The target is aspartate 1-decarboxylase, a bacterial enzyme that makes β-alanine for pantothenate synthesis. The site considered here combines a short helix with neighboring strands and loops, and the binder is a nanobody.

Target sequence: MLRCFLRAKIHRAMLTGADRDYIGSISIDPALLRAADIAPFEQVDVYNVDNGERLTTYAIEGKPGEICLNGAAACKGEPGQRVIIAAYAYLTPEDVPALAPRVVICGPGNVMIAPQ

Starting nanobody sequence: EVQLVESGGGLVQPGGSLRLSCAASGFSSFSDANIGWVRRAPGKGEELVAYIFLYNGITDYADSVKGRFTISADISKNTAYLQMNSLRVEDTAVYYCAKTDLYDGATLAHWGQGTLVTVSS

This is the structural model for those sequences.
């Protein structure tokens, strides 16, 4: 039996753009992707803290500091809004004890900050 | 040689205002990376208080200063500014201008020497 668990989260990132003319995805700063251990093309959920919208898409590498909703996802947010980007894993019982969710906290400008 | 030079610090009474400047030099393109203001209060850690994305002018702030501080930039002068209004004693700190690298937007790679702001009666 596989159960779904939070594997990684980028918390309260600020949207820097919304681009309806690009292929559906979310562009994410490569340093944030590395810190959260999220790979390009990995499925992510995006939760918009400011308007309550939720969507599922996939991550791609963006410019430094960039968090951009692309394609149809661009209808779910605007620059300046805050989002949570979450990745999940389906785990067997034997893999559950090794789960260590990666949580990345964004400060102003999507600069990583230490948890308080 | 890249350099960030802050100015405008000083002593001010609570409720007062100061404007900090950050002059950047030696960067191949000032607007290709982003810039922010970090403060260090005595005995406290670092706090990034204000940030501006230079390519599109979007700004972001720490909750502690939102509504009181305003970051801006003059691209033609390679200069960023921090307007600090309604200053409080807890705003007392050394304020540093800092910029990201071209390749890592999640960390601040280049730092100025700092300018002291003292808010006291």
């Amino acid at each position: 039996m596989l159960r779904c668990f939070l594997r990684a989260k980028i918390h309260r990132a600020m949207l820097t753009g919304a681009d309806r003319d690009y292929i559906g995805s979310i562009s994410i700063d490569p340093a944030l992707l590395r810190a959260a251990d999220i790979a390009p093309f990995e499925q992510v959920d995006v939760y918009n803290v400011d308007n309550g919208e939720r969507l599922t898409t996939y991550a791609i590498e963006g410019k430094p500091g960039e968090i951009c909703l692309n394609g149809a996802a661009a209808c779910k947010g605007e620059p300046g809004q805050r989002v949570i980007i979450a990745a999940y894993a389906y785990l067997t019982p034997e893999d559950v004890p090794a789960l260590a969710p990666r949580v990345v906290i964004c400060g102003p400008g999507n600069v990583m900050i230490a948890p308080q | 040689e890249v350099q960030l030079v802050e100015s405008g610090g000083g002593l001010v009474q609570p409720g007062g205002s100061l404007r900090l400047s950050c002059a950047a030099s030696g960067f191949s393109s000032f607007s290709d990376a982003n810039i922010g203001w970090v403060r260090r209060a005595p005995g406290k850690g670092e706090e990034l208080v204000a940030y501006i994305f230079l390519y599109n002018g979007i700004t972001d702030y720490a909750d502690s200063v939102k509504g009181r501080f305003t970051i801006s930039a003059d691209i033609s002068k390679n200069t960023a500014y921090l307007q600090m209004n309604s200053l409080r004693v807890e705003d007392t700190a050394v304020y540093y201008c800092a910029k990201t690298d071209l390749y890592d937007g999640a960390t601040l790679a280049h730092w100025g020497q700092g300018t002291l702001v003292t808010v006291s009666s």

All structures and binding outcomes below are computed, with nothing measured at the bench. Numbering runs sequentially along each chain rather than following an antibody scheme.

In the starting model, the binder's framework residue L48 and CDR2 residues Y51, F53, I58 and D60 cover a target patch formed by M14, T16, G65, P108, G109 and V111. D60 also makes a salt bridge to target R82. CDR3 lies against target D29, the helix that follows it, and M112. Each candidate is built on, and compared with, the best design so far, called the reference.

## Candidate 1: Y51L

Y51L in CDR2 gives a predicted gain and becomes the reference. Tyrosine rests against target P108, G109 and V111, whereas leucine touches only G109. Binder D60 now packs against G109 too, although binder K66 comes near the like-charged target R82. The smaller side chain may let CDR2 settle more comfortably on this loop.

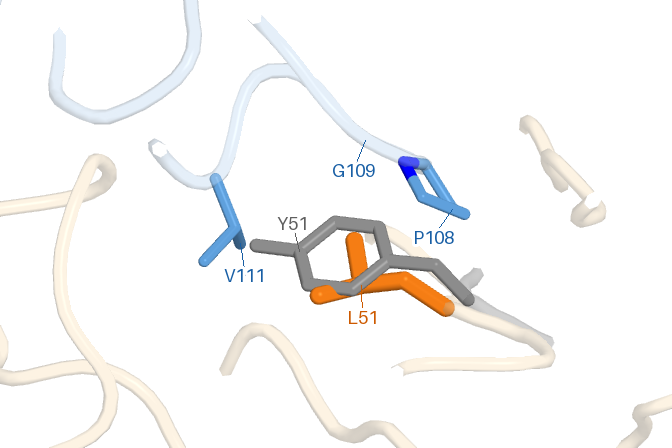
Y51L beside target P108, G109 and V111, with the old side chain in gray, the new one in orange and target residues in blue. In every panel, a dashed line is a polar contact in that particular model; some don't hold up in repeat predictions, and the text doesn't count them.

## Candidate 2: G105A

G105A in CDR3 brings a predicted loss. Alanine reaches target P64, but the backbone hydrogen bonds from binder positions 105 and 106 to target D29 disappear. Even a methyl group seems enough to shift this turn.

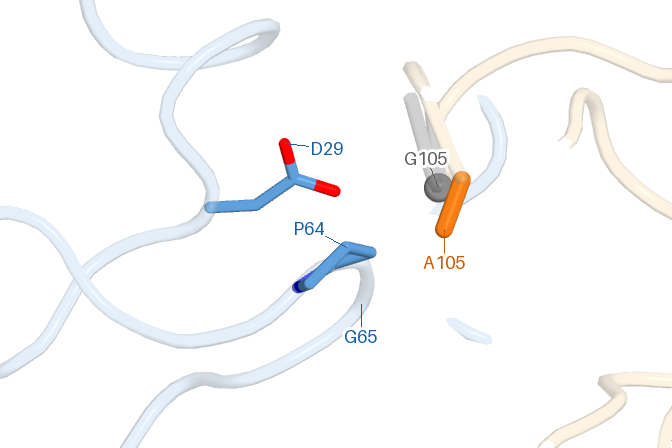
G105A with target D29, P64 and G65.

## Candidate 3: D104Y

With D104Y in CDR3, predicted binding is essentially unchanged, so the reference stays. Aspartate touches target A31 and sits near the negatively charged D29. Tyrosine removes that like-charge pairing, lies against target P30, A31 and R34, and hydrogen-bonds to R34. These contacts look attractive, yet yield no net benefit.

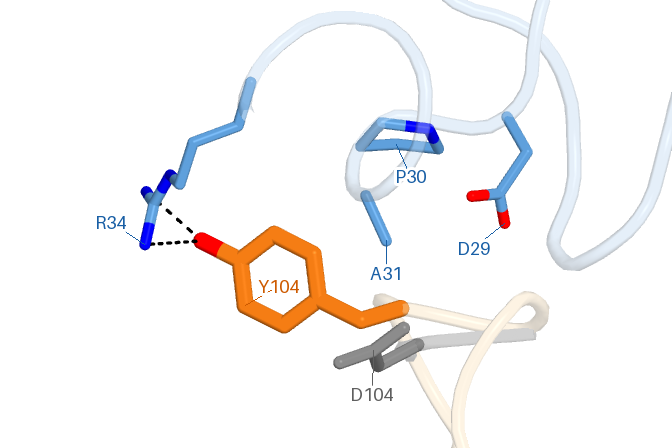
D104Y with target D29, P30, A31 and R34.

## Candidate 4: D104F and L108Q

Combining D104F and L108Q in CDR3 causes a large predicted loss. In the reference, D104 touches target A31 and binder L108 touches target V111, but this candidate cannot be placed reliably on the target. Putting polar glutamine at a hydrophobic contact is a plausible cause, though neither substitution is tested alone.

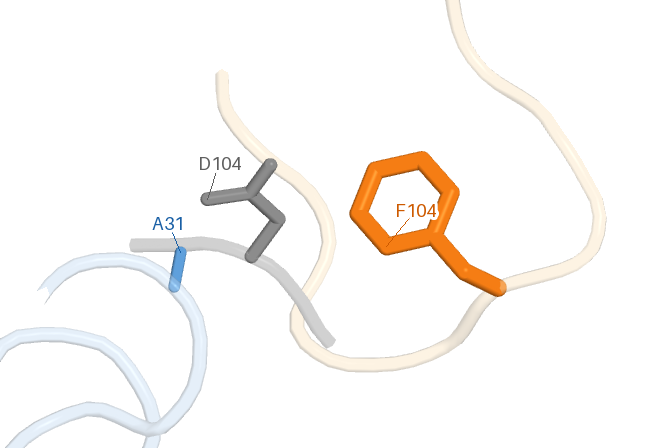
D104F near target A31, with the candidate laid onto the earlier design's pose.

## Candidate 5: L102D

A predicted gain follows from L102D in CDR3, which is carried forward. Leucine and aspartate both only graze target P64, but binder D104 acquires a salt bridge to target R34. The effect is probably indirect, perhaps through the shape of the loop.

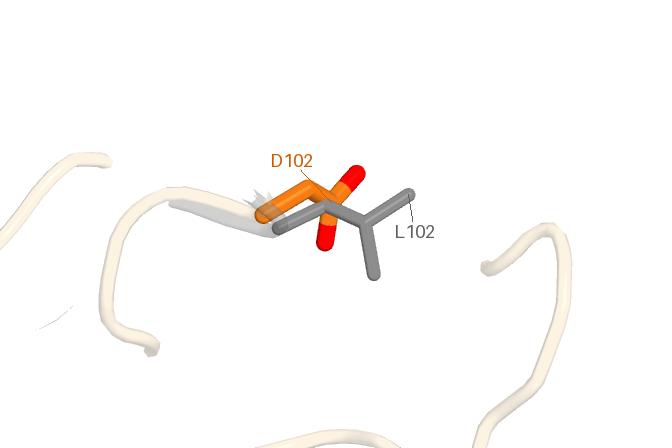
L102D, with no target residue close enough to draw.

## Candidate 6: A106W

A106W in CDR3 produces a large predicted loss. Alanine fits against target L32 and M112 while its backbone hydrogen-bonds to D29 and M112. Tryptophan instead contacts target D29, P64, G65, N110 and V111, and bonds to the backbone of G109 and N110. Meanwhile, binder D104 loses its hold on target A31 and R34, and G105 its bond to D29. The bulky ring apparently finds new contacts by displacing the loop.

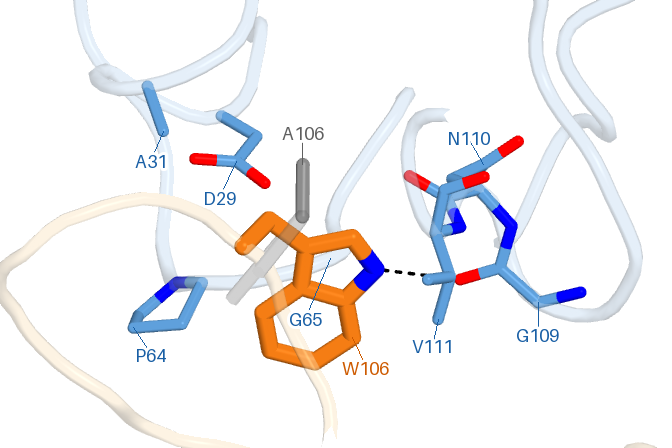
A106W with target D29, A31, P64, G65, G109, N110 and V111.

## Candidate 7: L54I

L54I in CDR2 is predicted to be about neutral and is not kept. Neither isomer makes a lasting contact with the target, which fits the outcome.

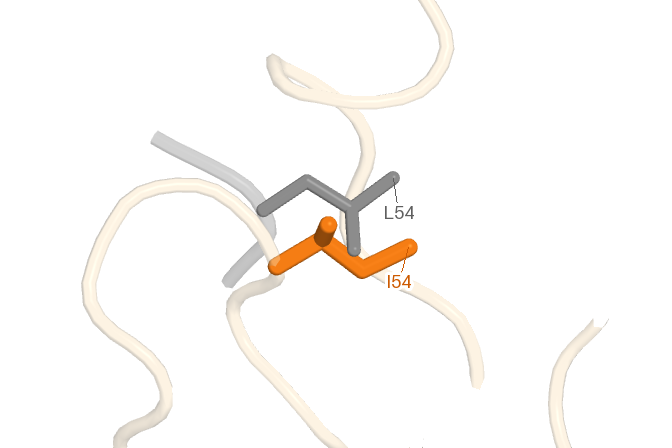
L54I, with no target residue near enough to show.

## Candidate 8: A106I

For A106I, the result is a predicted loss. Isoleucine keeps alanine's packing against target L32 and M112 and the backbone bond to M112, and adds A31. However, binder positions 105 and 106 no longer bond to target D29, and the bridge from D104 to target R34 breaks. A branched side chain seems too large to leave its neighbors in place.

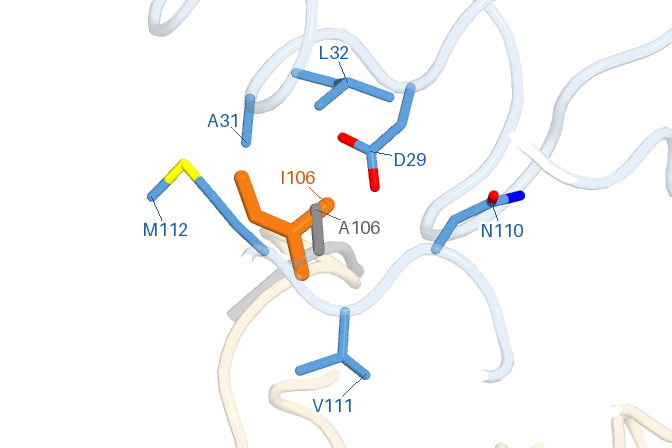
A106I with target D29, A31, L32, N110, V111 and M112.

## Candidate 9: T100H

T100H, near the base of CDR3, leads to a predicted loss. Threonine only brushes target V111, and histidine is similarly marginal against G109 and V111. The contacts do not explain the difference.

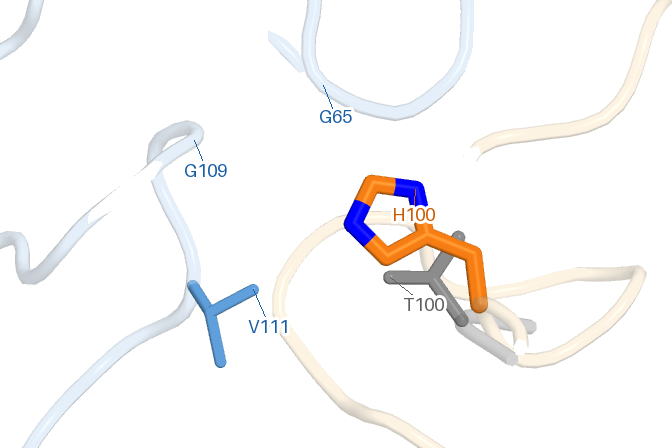
T100H with target G65, G109 and V111.

## Candidate 10: G105V

G105V incurs a large predicted loss. Glycine's backbone hydrogen-bonds to target D29, whereas valine leaves no dependable model of the complex. Glycine permits close approaches and backbone angles that β-branched residues resist, and this turn may need either.

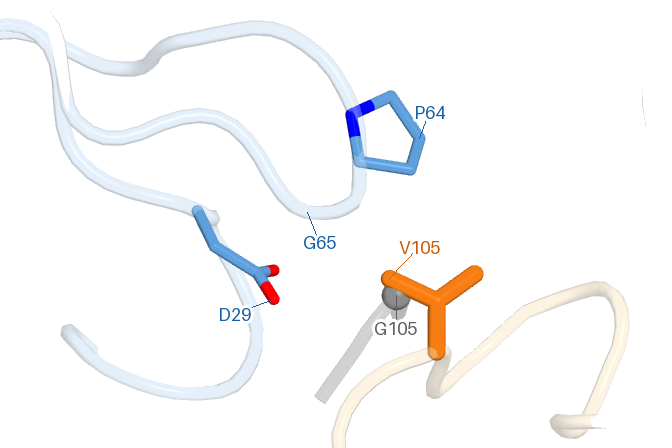
G105V with target D29, P64 and G65.

## Candidate 11: D104Y and G105M

Together, D104Y and G105M give a large predicted loss. Tyrosine packs against target A31 and R34 but gives up the salt bridge, and methionine trades the bond to target D29 for contact with P64. G105M is the likelier cause, since D104Y alone is neutral, although that comparison uses an earlier reference without the bridge.

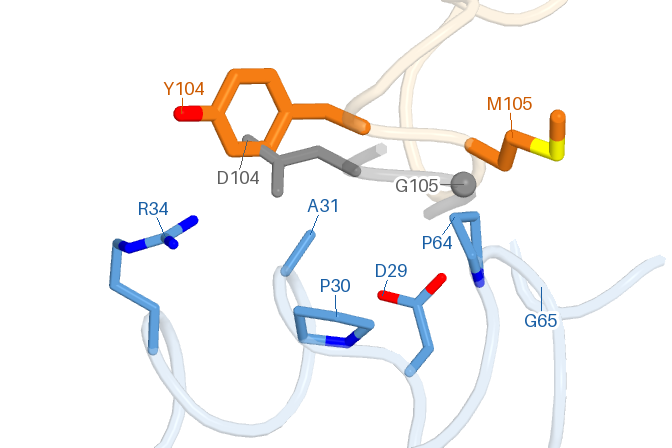
D104Y and G105M with target D29, P30, A31, R34, P64 and G65.

## Candidate 12: A106R

A large predicted loss accompanies A106R. Of alanine's contacts, arginine retains only the packing against target M112. Binder D104, G105 and L108 also lose their contacts with target A31, D29 and V111, respectively. A long, charged side chain probably cannot fit this small hydrophobic space.

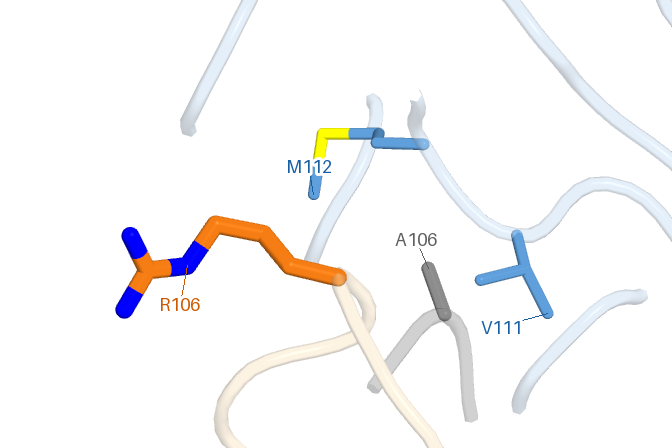
A106R with target V111 and M112, the old binder laid onto the new pose.

## Candidate 13: G105S

G105S results in a predicted loss. In place of glycine's backbone bond, serine makes its own hydrogen bond to target D29, bonds to the G65 backbone and touches P64. But binder D104 lets go of target A31 and R34, and binder L108 leaves target V111. The local additions appear not to repay the disturbance along CDR3.

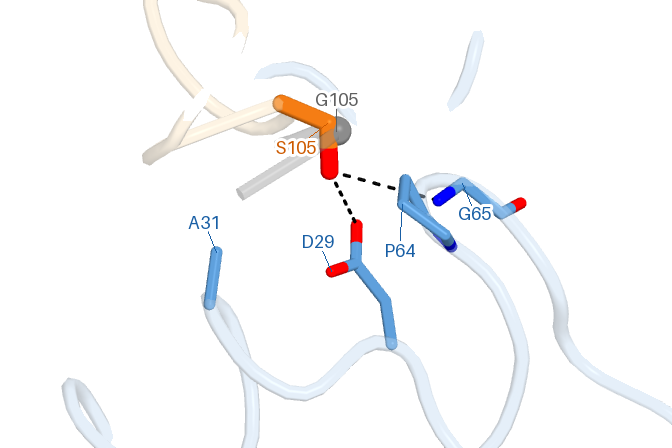
G105S with target D29, A31, P64 and G65.

## Candidate 14: D101M

D101M in CDR3 comes out as a predicted loss. Aspartate scarcely reaches target P64, and methionine has no consistent target contact. The interface offers little explanation, though aspartate might support the loop's conformation.

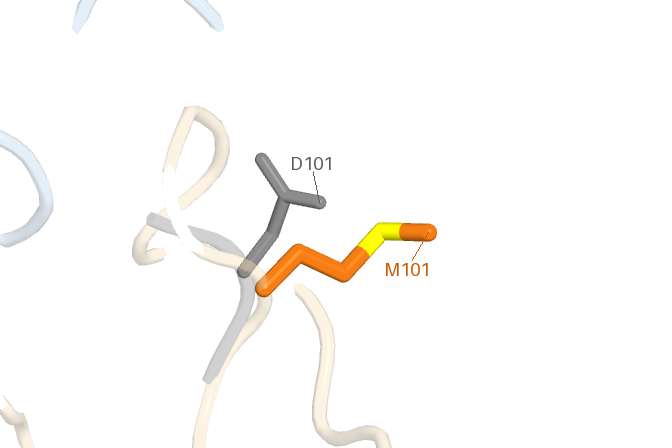
D101M, with no target residue within drawing range.

## Candidate 15: F53T

F53T in CDR2 causes a large predicted loss. Phenylalanine spans target M14, T16, G65 and G109, while threonine holds none of them. Glycines leave backbone exposed for a flat ring to lie on, and threonine is presumably too short to reach it.

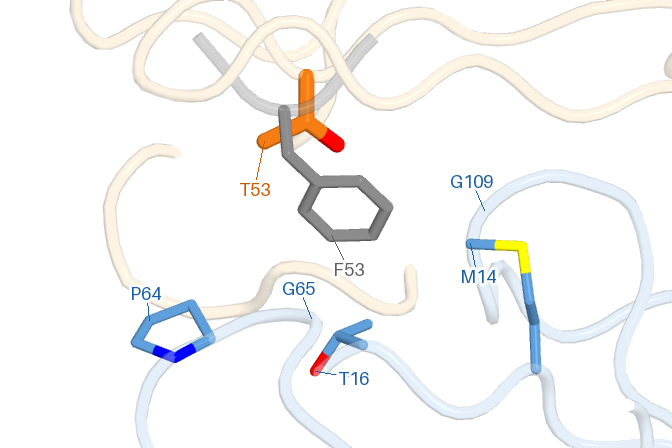
F53T with target M14, T16, P64, G65 and G109.

## Candidate 16: Y55S and D104M

Pairing Y55S in CDR2 with D104M in CDR3 yields a predicted gain, and both enter the reference. Position 55 has no stable target contact before or after. Methionine replaces aspartate's A31 contact and R34 salt bridge with packing along target P30, A31 and R34, and binder L51 picks up target P108. A flexible nonpolar chain may suit this helix surface, including the aliphatic part of R34, but neither substitution can take the credit alone.

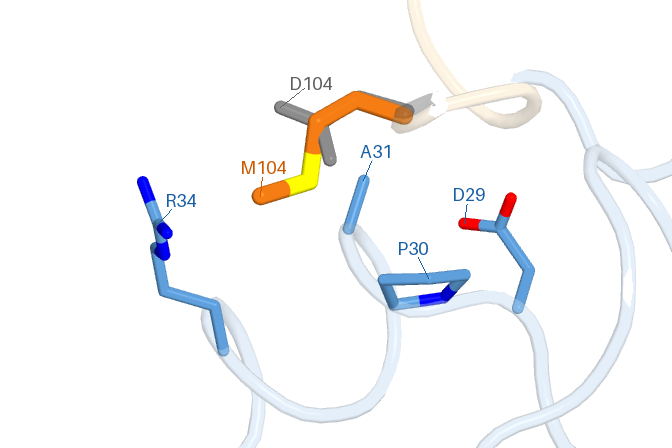
D104M with target D29, P30, A31 and R34.

## Candidate 17: D101G and M104K

D101G with M104K shows a large predicted loss. Lysine abandons methionine's contacts on the target helix, and glycine loses aspartate's faint touch on P64. Binder Y103 also separates from target P30 and E61, and L51 from target P108. Repulsion between lysine and target R34, a floppier loop, or both could be responsible.

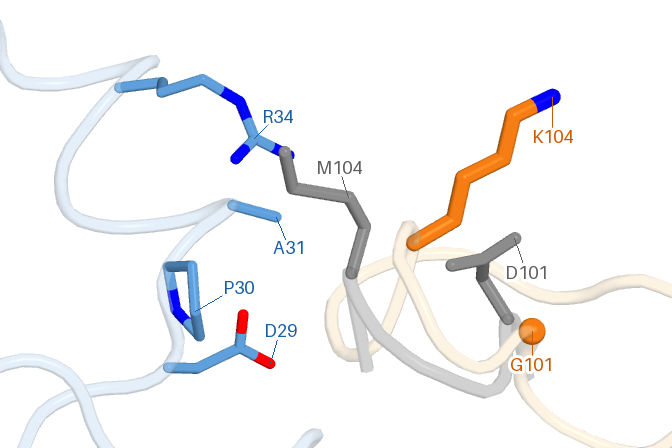
M104K and D101G with target D29, P30, A31 and R34.

## Candidate 18: D102L

D102L restores the starting residue and brings a large predicted loss. Either side chain hardly meets target P64, yet binder N34 in CDR1 loses its hydrogen bond to the P64 backbone, and Y103 loses target P30 and E61. As in candidate 5, aspartate seems to help position other residues.

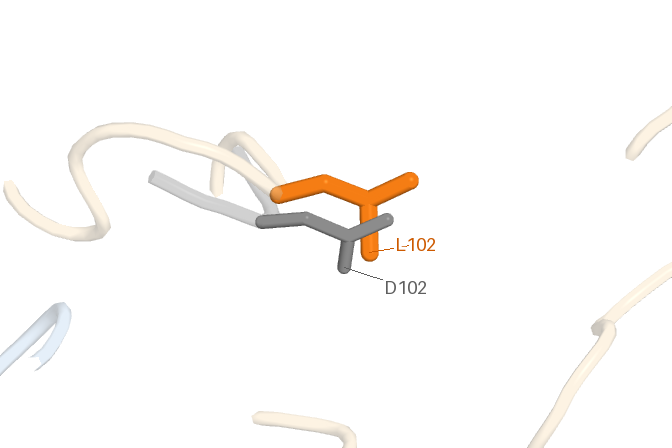
D102L, with no target residue close enough to appear.

## Candidate 19: Y103A

Y103A in CDR3 gives a predicted loss. Tyrosine lies against target P30 and E61 and hydrogen-bonds to E61, while alanine merely skims P30 and P64. The bond from binder N34 to target P64 goes too. Both the ring and its hydrogen bond probably contribute.

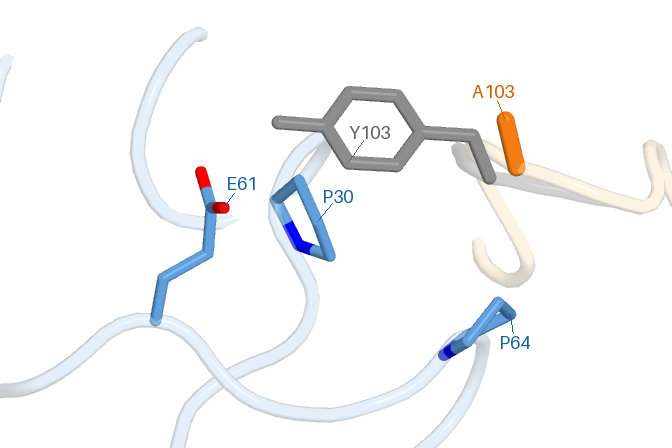
Y103A with target P30, E61 and P64.

## The resulting design and what the target favors

Candidate 16 is the best overall. It carries Y51L, Y55S, L102D and D104M, and shows a large predicted gain over the start.

Its sequence: EVQLVESGGGLVQPGGSLRLSCAASGFSSFSDANIGWVRRAPGKGEELVALIFLSNGITDYADSVKGRFTISADISKNTAYLQMNSLRVEDTAVYYCAKTDDYMGATLAHWGQGTLVTVSS

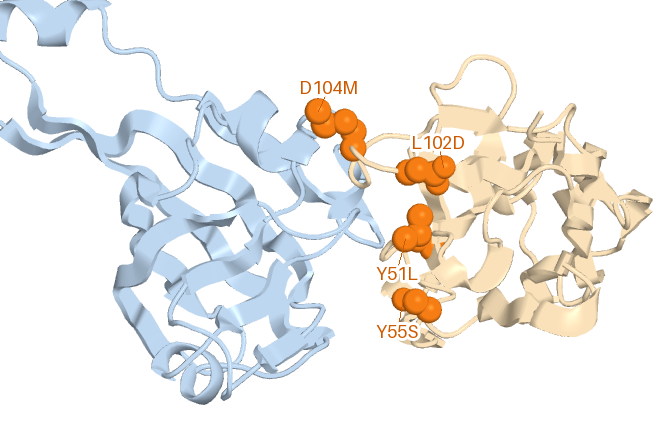
The whole final complex, with the target in pale blue, the binder in pale orange and side chains that differ from the start as orange spheres.

Around target T16, G65, P108 and G109, the predictions favor a hydrophobic binder face, with phenylalanine at 53 and leucine over tyrosine at 51. Binder L48, I58 and D60, with its salt bridge to target R82, complete that face, though no candidate varies them.

Around target D29 and the helix, they favor tyrosine at binder 103, glycine at 105 and alanine at 106, the small residues apparently letting the backbone hydrogen-bond to the target. Position 104 accepts a larger uncharged side chain, with methionine favored alongside S55. Aspartate is preferred at 102 despite minimal contact, and the models support keeping T100, D101 and, less certainly, L108.

The predictions argue against adding bulk at 105 or 106, removing the rings at 53 or 103, returning to leucine at 102 and, tentatively, placing a positive charge at 104. In these models, extra side-chain contacts do not make up for pulling the CDR3 backbone away from target D29.